# Substitutions in a minibinder against a DUF2190 family protein

A proline, its rigid ring set in a loop, marks the site that this 90-residue helical minibinder covers on its target, a DUF2190 family protein. All structures and binding outcomes here are predicted from modelled interfaces, not measured.

Target: MTQARFIHEGKGIDYTPAPGSDVSAGDIVVLGDGLVGIAKHDIAAGQLGTLELTGVYDIAKASGIIAAGEKVYWDADGNPLDGVALSGAATTTEPSNTLLGKAVADAANGDPAVRAVLLQNA

Starting binder: SRRLRIRKIVDEVSPEMMKLIYASLEDFFAGKAKDLKSYMNYLRHNLLKKFMKQNAKRITSEEDIRLFYELFHKDFDYYAEKYYNELKSQ

In silico complex, binder last:
């Protein structure tokens, strides 16, 4: 046995939400210090579900311009332009936020979402 | 008075926050959660979102939002540490 053994391609991971923290389809979940996952299905608190680690998504955005090709970070307590304050938003600001990946198209200052590809695990 | 007004809102949601923090830490010590930091961070984020939605008409200005965030995070961290130490000692 070497230091590593293949398990699977790693496009998704297991996740069980904490009590009172149901996950809805479309939710972004920060895992530890440097990984984000996206739920494609509802996951009830205490139930085993799956978070996606790859793919292209339209992600709720804070104010500001994001150019195609820019690094995009998830601010889990950010203020989305179209949504509840502090509910999370994509941003180009790195400190204290988690790398999501890169924007695949421009998003104007007033756009409520940015299209991004998840690139934190490739 | 802003601080006192926002403090009151945080105090109103505190019982639910405290209950869920304790339950999540019980799960962690029972071996049901692999990563405490991720588990607690998601709980804090989910509760913050829920409480902001419930109190949207009372937390309206940027200053209100920043202060609610500050006070909520401080209380959450306080009770998370408190209950962690209590459960660890059992």
């Amino acid at each position: 046995m070497t230091q590593a053994r293949f398990i699977h391609e790693g496009k998704g991971i297991d996740y069980t939400p904490a009590p009172g923290s149901d996950v809805s389809a479309g939710d972004i979940v920060v895992l530890g210090d440097g990984l984000v996952g996206i739920a494609k299905h509802d996951i009830a608190a205490g139930q085993l579900g799956t978070l996606e680690l790859t793919g292209v998504y339209d992600i709720a955005k804070a104010s500001g311009i994001i150019a195609a090709g820019e690094k995009v970070y998830w601010d889990a307590d950010g203020n989305p332009l179209d949504g509840v304050a502090l509910s999370g938003a994509a941003t180009t600001t790195e400190p204290s936020n988690t790398l999501l990946g890169k924007a695949v198209a421009d998003a104007a200052n007033g756009d409520p979402a940015v299209r991004a590809v998840l690139l934190q695990n490739a | 008075s802003r601080r006192l007004r926002i403090r009151k809102i945080v105090d109103e949601v505190s019982p639910e926050m405290m209950k869920l923090i304790y339950a999540s830490l019980e799960d962690f010590f029972a071996g049901k959660a692999k990563d405490l930091k991720s588990y607690m961070n998601y709980l804090r984020h989910n509760l913050l979102k829920k409480f902001m939605k419930q109190n949207a008409k009372r937390i309206t200005s940027e200053e209100d939002i920043r202060l609610f965030y500050e006070l909520f995070h401080k209380d959450f961290d306080y009770y998370a540490e408190k209950y962690y130490n209590e459960l660890k000692s059992q």

Binder helix 1 lies against that proline, target P19. Helix 2 runs across the site and joins helix 3 at target D77 and L86. Each variant makes one substitution in the parent sequence, the best binder so far.

## Y39F

Which direction does affinity move with Y39F?

Prediction: Downward. In helix 2, Y39 rests against target A18 and P19. Phenylalanine lacks only the hydroxyl, yet the variant cannot be placed reliably, leaving the cause unclear. The parent sequence keeps tyrosine.

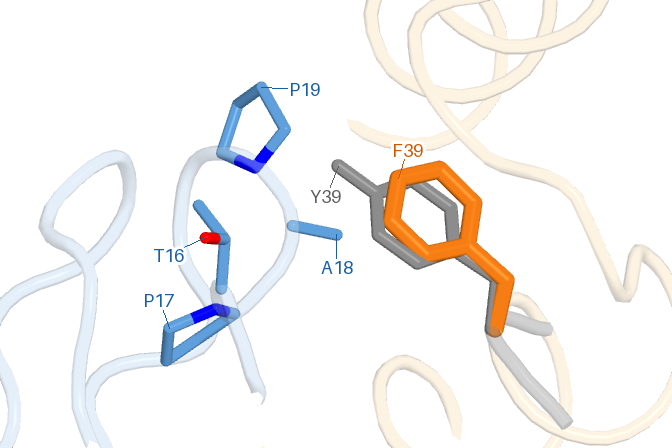
Y39F, with the old side chain gray, the new one orange and target T16, P17, A18 and P19 blue. Here and below, any dashes link polar atoms that lie close in one sampled model; the text follows the consensus of the predictions, so the two can differ.

## L48I

Were the binder to carry L48I, how would it fare?

Prediction: Likely worse than the parent sequence. L48, in helix 2, contacts target D77 and L86. Isoleucine branches nearer the backbone and may fit less easily here, though its placement is uncertain. Leucine stays.

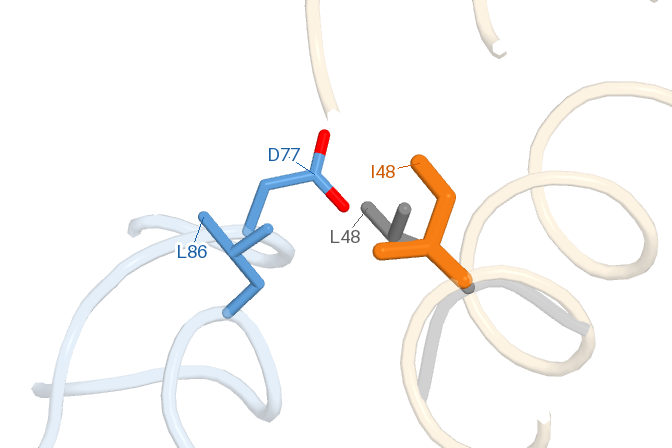
L48I laid onto the parent's pose, beside target D77 and L86.

## K37E

Would K37E help or hurt the interaction?

Prediction: Neither, really. K37, in helix 2, forms a salt bridge with target D33, while glutamate finds no lasting contact. The bridge apparently contributes little. Lysine stays.

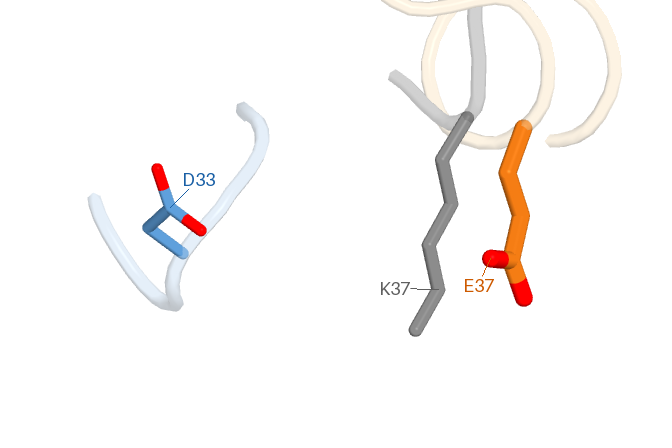
K37E beside target D33.

## D27W

Is D27W likely to strengthen binding?

Prediction: Yes, likely. The aspartate in binder helix 1 touches target P19, and tryptophan extends the contact to target A18 and G46, its broad ring plausibly burying more nonpolar surface. Binder S24 and Y39 gain hydrogen bonds to the target backbone at P19 and T16, respectively, although Y39 stops touching P19. D27W is carried forward.

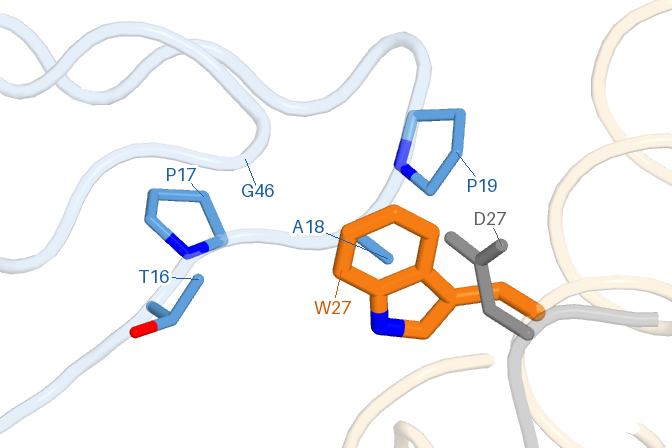
D27W with target A18, P19 and G46.

## Y42I

Which way does affinity move with Y42I?

Prediction: Upward. Y42, in helix 2, spans target S21, V23 and V29. Isoleucine keeps only V29, and binder N46 recovers its starting hydrogen bond to the target G20 backbone. A compact hydrophobic group may let the helix settle better against the strand. Y42I is carried forward.

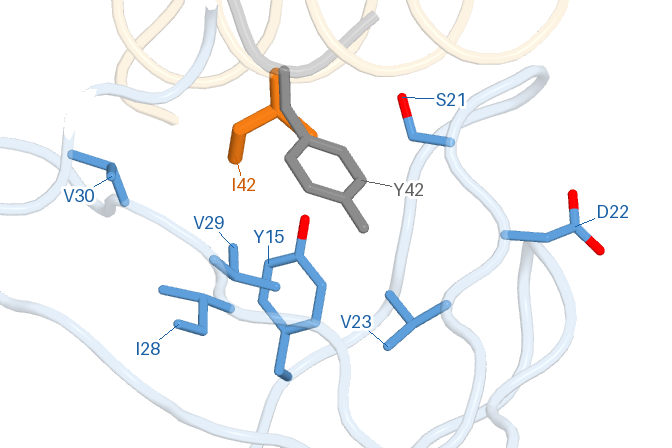
Y42I with target Y15, S21, V23 and V29.

## Y69R

How would a binder carrying Y69R fare?

Prediction: Likely better than the parent sequence. In helix 3, Y69 lies against target D77 and L86 and hydrogen-bonds to D77. Arginine preserves the packing and forms a salt bridge with that aspartate, which also gains a hydrogen bond from binder H73. Complementary charge probably explains the gain. Y69R is carried forward.

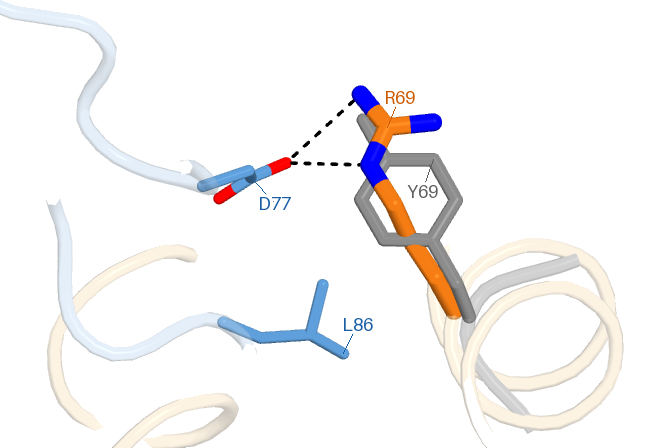
Y69R beside target D77 and L86.

## S38L

Would S38L help or hurt?

Prediction: Neither, really. S38, in helix 2, hydrogen-bonds to the backbone of target G32, whereas leucine leans on target L31. Trading a polar contact for a nonpolar one seems to come out even. Serine stays.

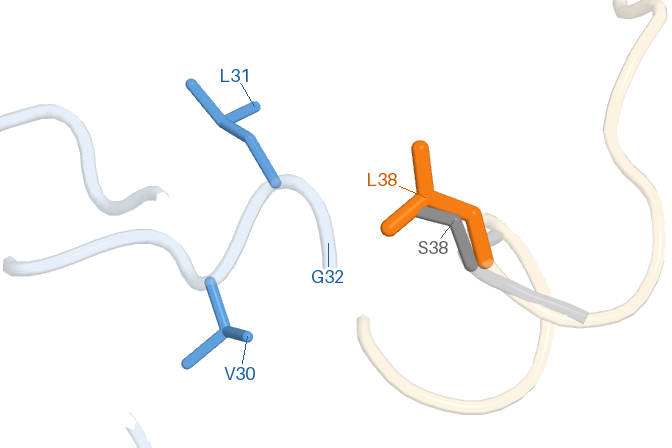
S38L with target V30, L31 and G32.

## R69P

Is R69P likely to strengthen binding?

Prediction: No, it probably weakens it greatly. Arginine's salt bridge to target D77 and packing against L86 give way to a complex with no dependable arrangement. Proline has no charge or backbone amide hydrogen, so it may also distort helix 3. Arginine stays.

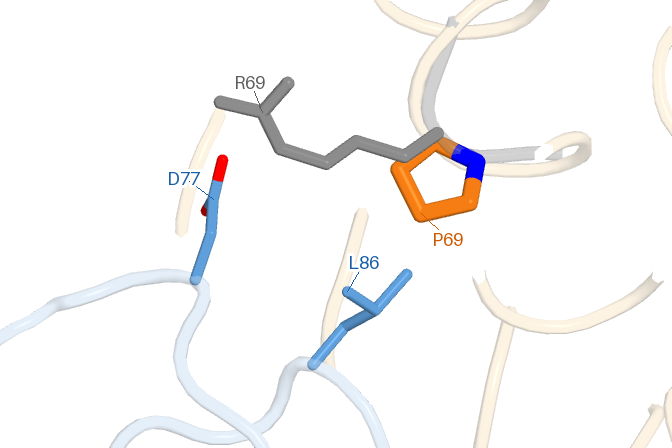
R69P laid onto the parent's pose, beside target D77 and L86.

## L48I in the current parent sequence

Where does affinity go with L48I now?

Prediction: Nowhere; it stays about level. Binder L48 now touches only target L86, as does isoleucine. Leucine also met target D77 in the starting binder, which may be why the same substitution is costly there. Leucine stays.

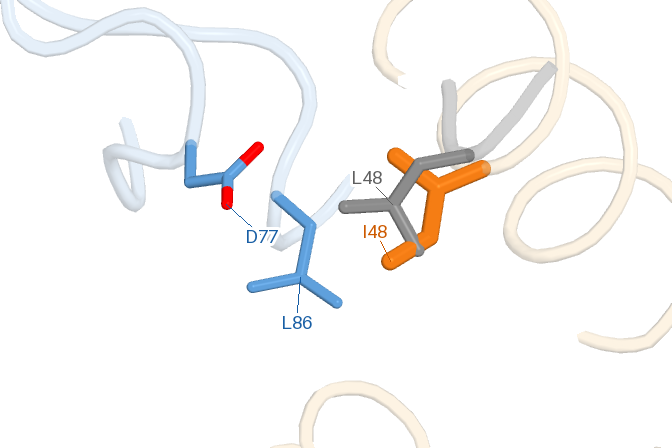
L48I beside target D77 and L86.

## Y39M

Were the binder to carry Y39M, how would it fare?

Prediction: Likely better than the parent sequence. Methionine gives up tyrosine's hydrogen bond to the target T16 backbone but still meets A18, and the backbone of binder L43 gains a hydrogen bond to target S21. Given the earlier phenylalanine result, flexibility is a likelier cause than removal of the hydroxyl. Y39M is carried forward.

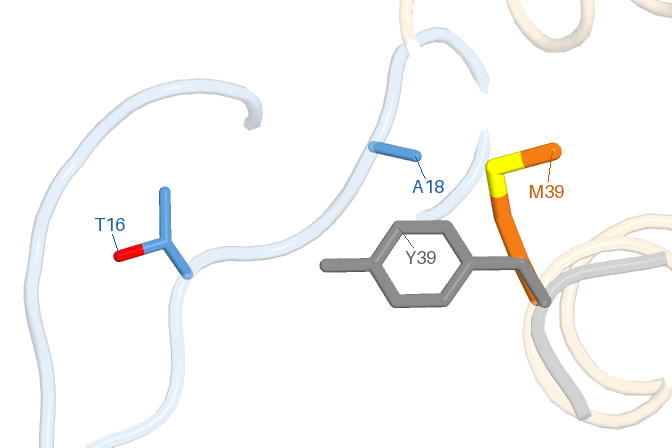
Y39M with target T16 and A18.

## M52W

Would M52W help or hurt the interaction?

Prediction: Hurt, and badly. M52, in helix 2, sits against target A85 and L86. Tryptophan also reaches V84, and binder L48 regains target D77. However, binder K49 loses its salt bridge to target D27, while binder K53 and I65 part from target V84 and A85, respectively. The bulky ring may displace its neighbors. Methionine stays.

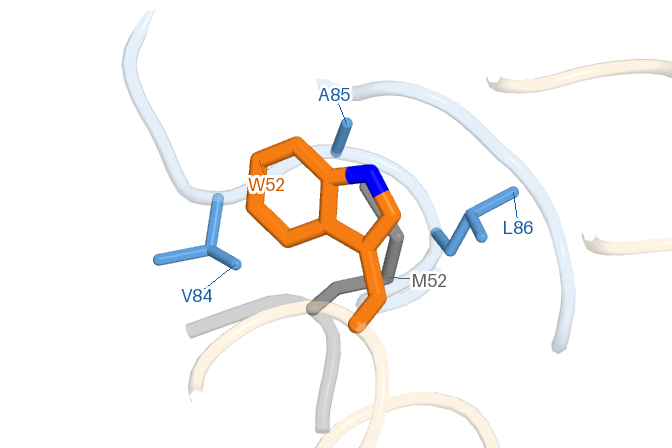
M52W with target V84, A85 and L86.

## K53I

Is K53I likely to tighten binding?

Prediction: No, it is probably neutral. At this helix 2 position, both side chains touch target V84, suggesting that lysine's hydrocarbon stretch matters more than its charge. Lysine stays.

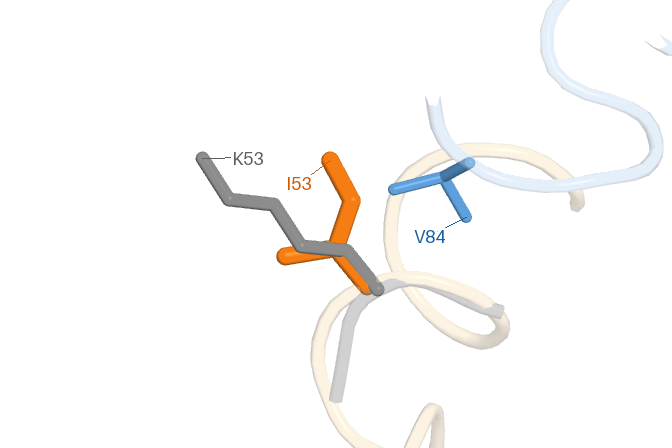
K53I beside target V84.

## W27I

Which direction does affinity take with W27I?

Prediction: Downward. Binder W27 now covers target T16, A18 and P19, while isoleucine reaches only P19. Binder L20 picks up that proline, but A23 loses it, and the hydrogen bonds from binder S24 and L43 disappear. Nonpolar character without the ring's breadth seems insufficient. Tryptophan stays.

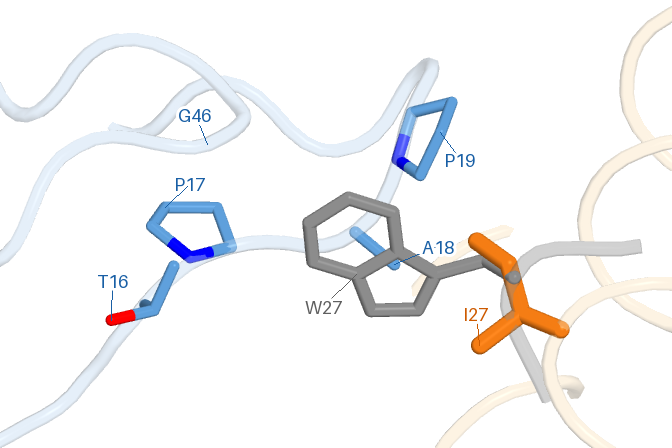
W27I with target T16, A18 and P19.

## S38V

How would the binder fare with S38V?

Prediction: Likely on par with the parent sequence. Binder S38 now only grazes target V30, L31 and G32. Valine settles against L31 and, like leucine, brings no evident benefit. Serine stays.

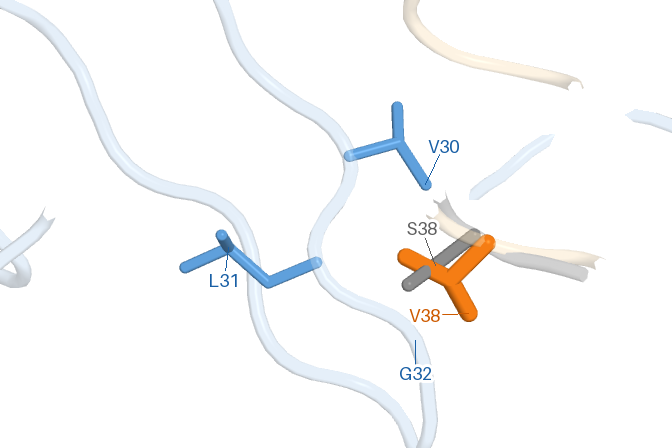
S38V with target V30, L31 and G32.

## A23E

Would A23E help or hurt?

Prediction: Neither, really. In helix 1, alanine and glutamate both touch target P19, and the added charge finds no partner. The carbons nearest the backbone probably suffice. Alanine stays.

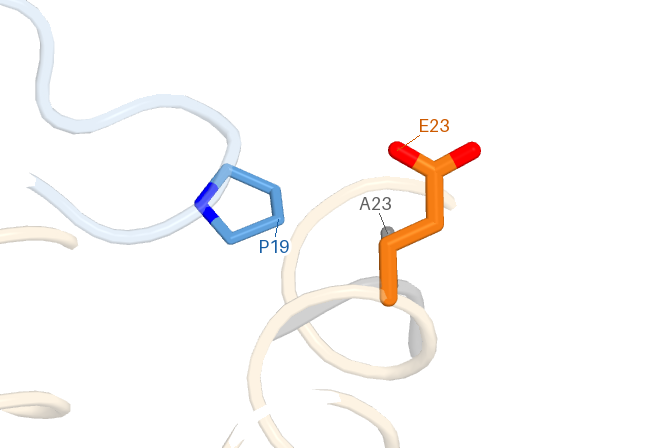
A23E beside target P19.

## M52V

Is M52V likely to strengthen binding?

Prediction: No, it probably weakens it. Valine keeps target A85 but exchanges L86 for V84, and binder L43 loses its backbone hydrogen bond to target S21. With tryptophan also disfavored, this position seems to need reach without bulk. Methionine stays.

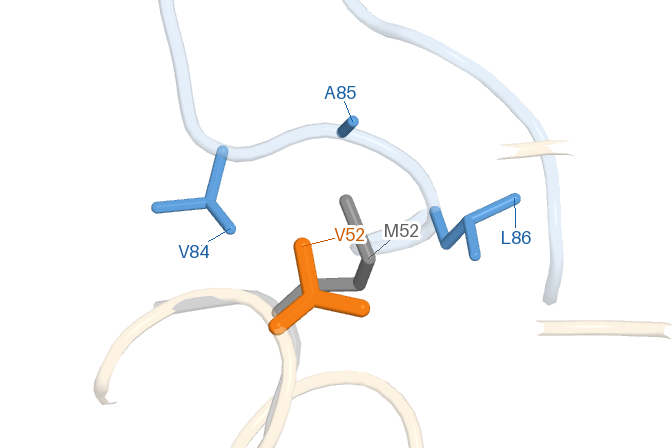
M52V with target V84, A85 and L86.

## N46S

Which way does affinity move with N46S?

Prediction: Nowhere, essentially. N46, in helix 2, hydrogen-bonds to the target G20 backbone, whereas the shorter serine only brushes G20 and S21. That bond appears dispensable here. Asparagine stays.

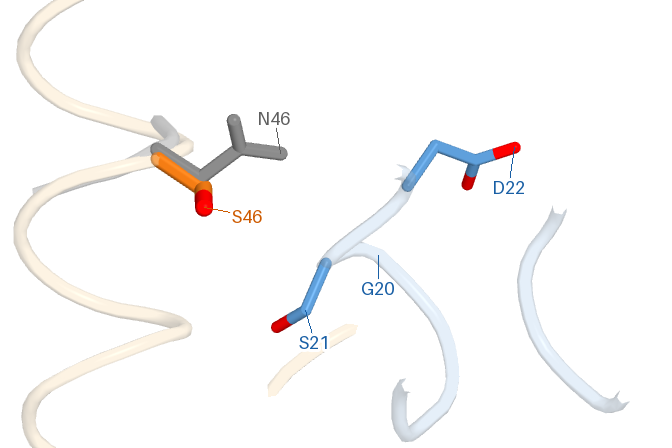
N46S with target G20, S21 and D22.

## D27W+Y39M+Y42I+Y69R

The best design overall carries these four substitutions and is predicted to bind far better than the starting binder, with a confidently modelled interface.

Final binder: SRRLRIRKIVDEVSPEMMKLIYASLEWFFAGKAKDLKSMMNILRHNLLKKFMKQNAKRITSEEDIRLFRELFHKDFDYYAEKYYNELKSQ

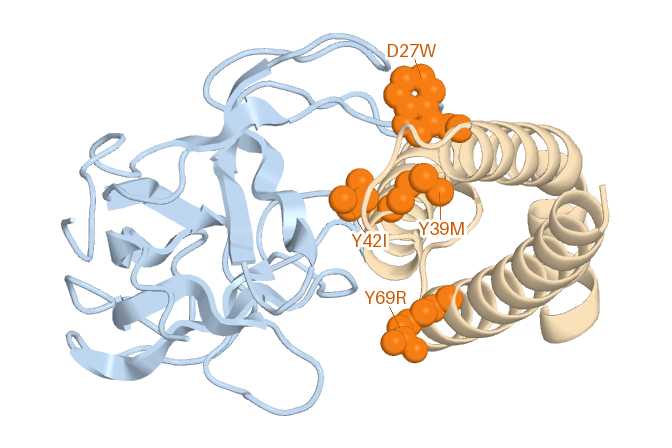
The whole complex, target pale blue and binder pale orange, with the D27W+Y39M+Y42I+Y69R side chains as orange spheres.

## What this target wants from a binder

Around target P19, the predictions favor a broad aromatic ring at binder position 27 and a flexible methionine at 39. Beside target Y15 and V29, they favor a compact hydrophobic residue at binder position 42. At target D77 and L86, they favor positively charged arginine at binder position 69, with slender methionine at 52 reaching A85 and L86. Leucine is the safer choice at binder position 48.

Binder positions 23, 37, 38, 46 and 53 tolerate the substitutions tried without predicted gain. The predictions argue against proline at 69 and tryptophan at 52 above all, and also against valine at 52, phenylalanine at 39, and aspartate or isoleucine at 27.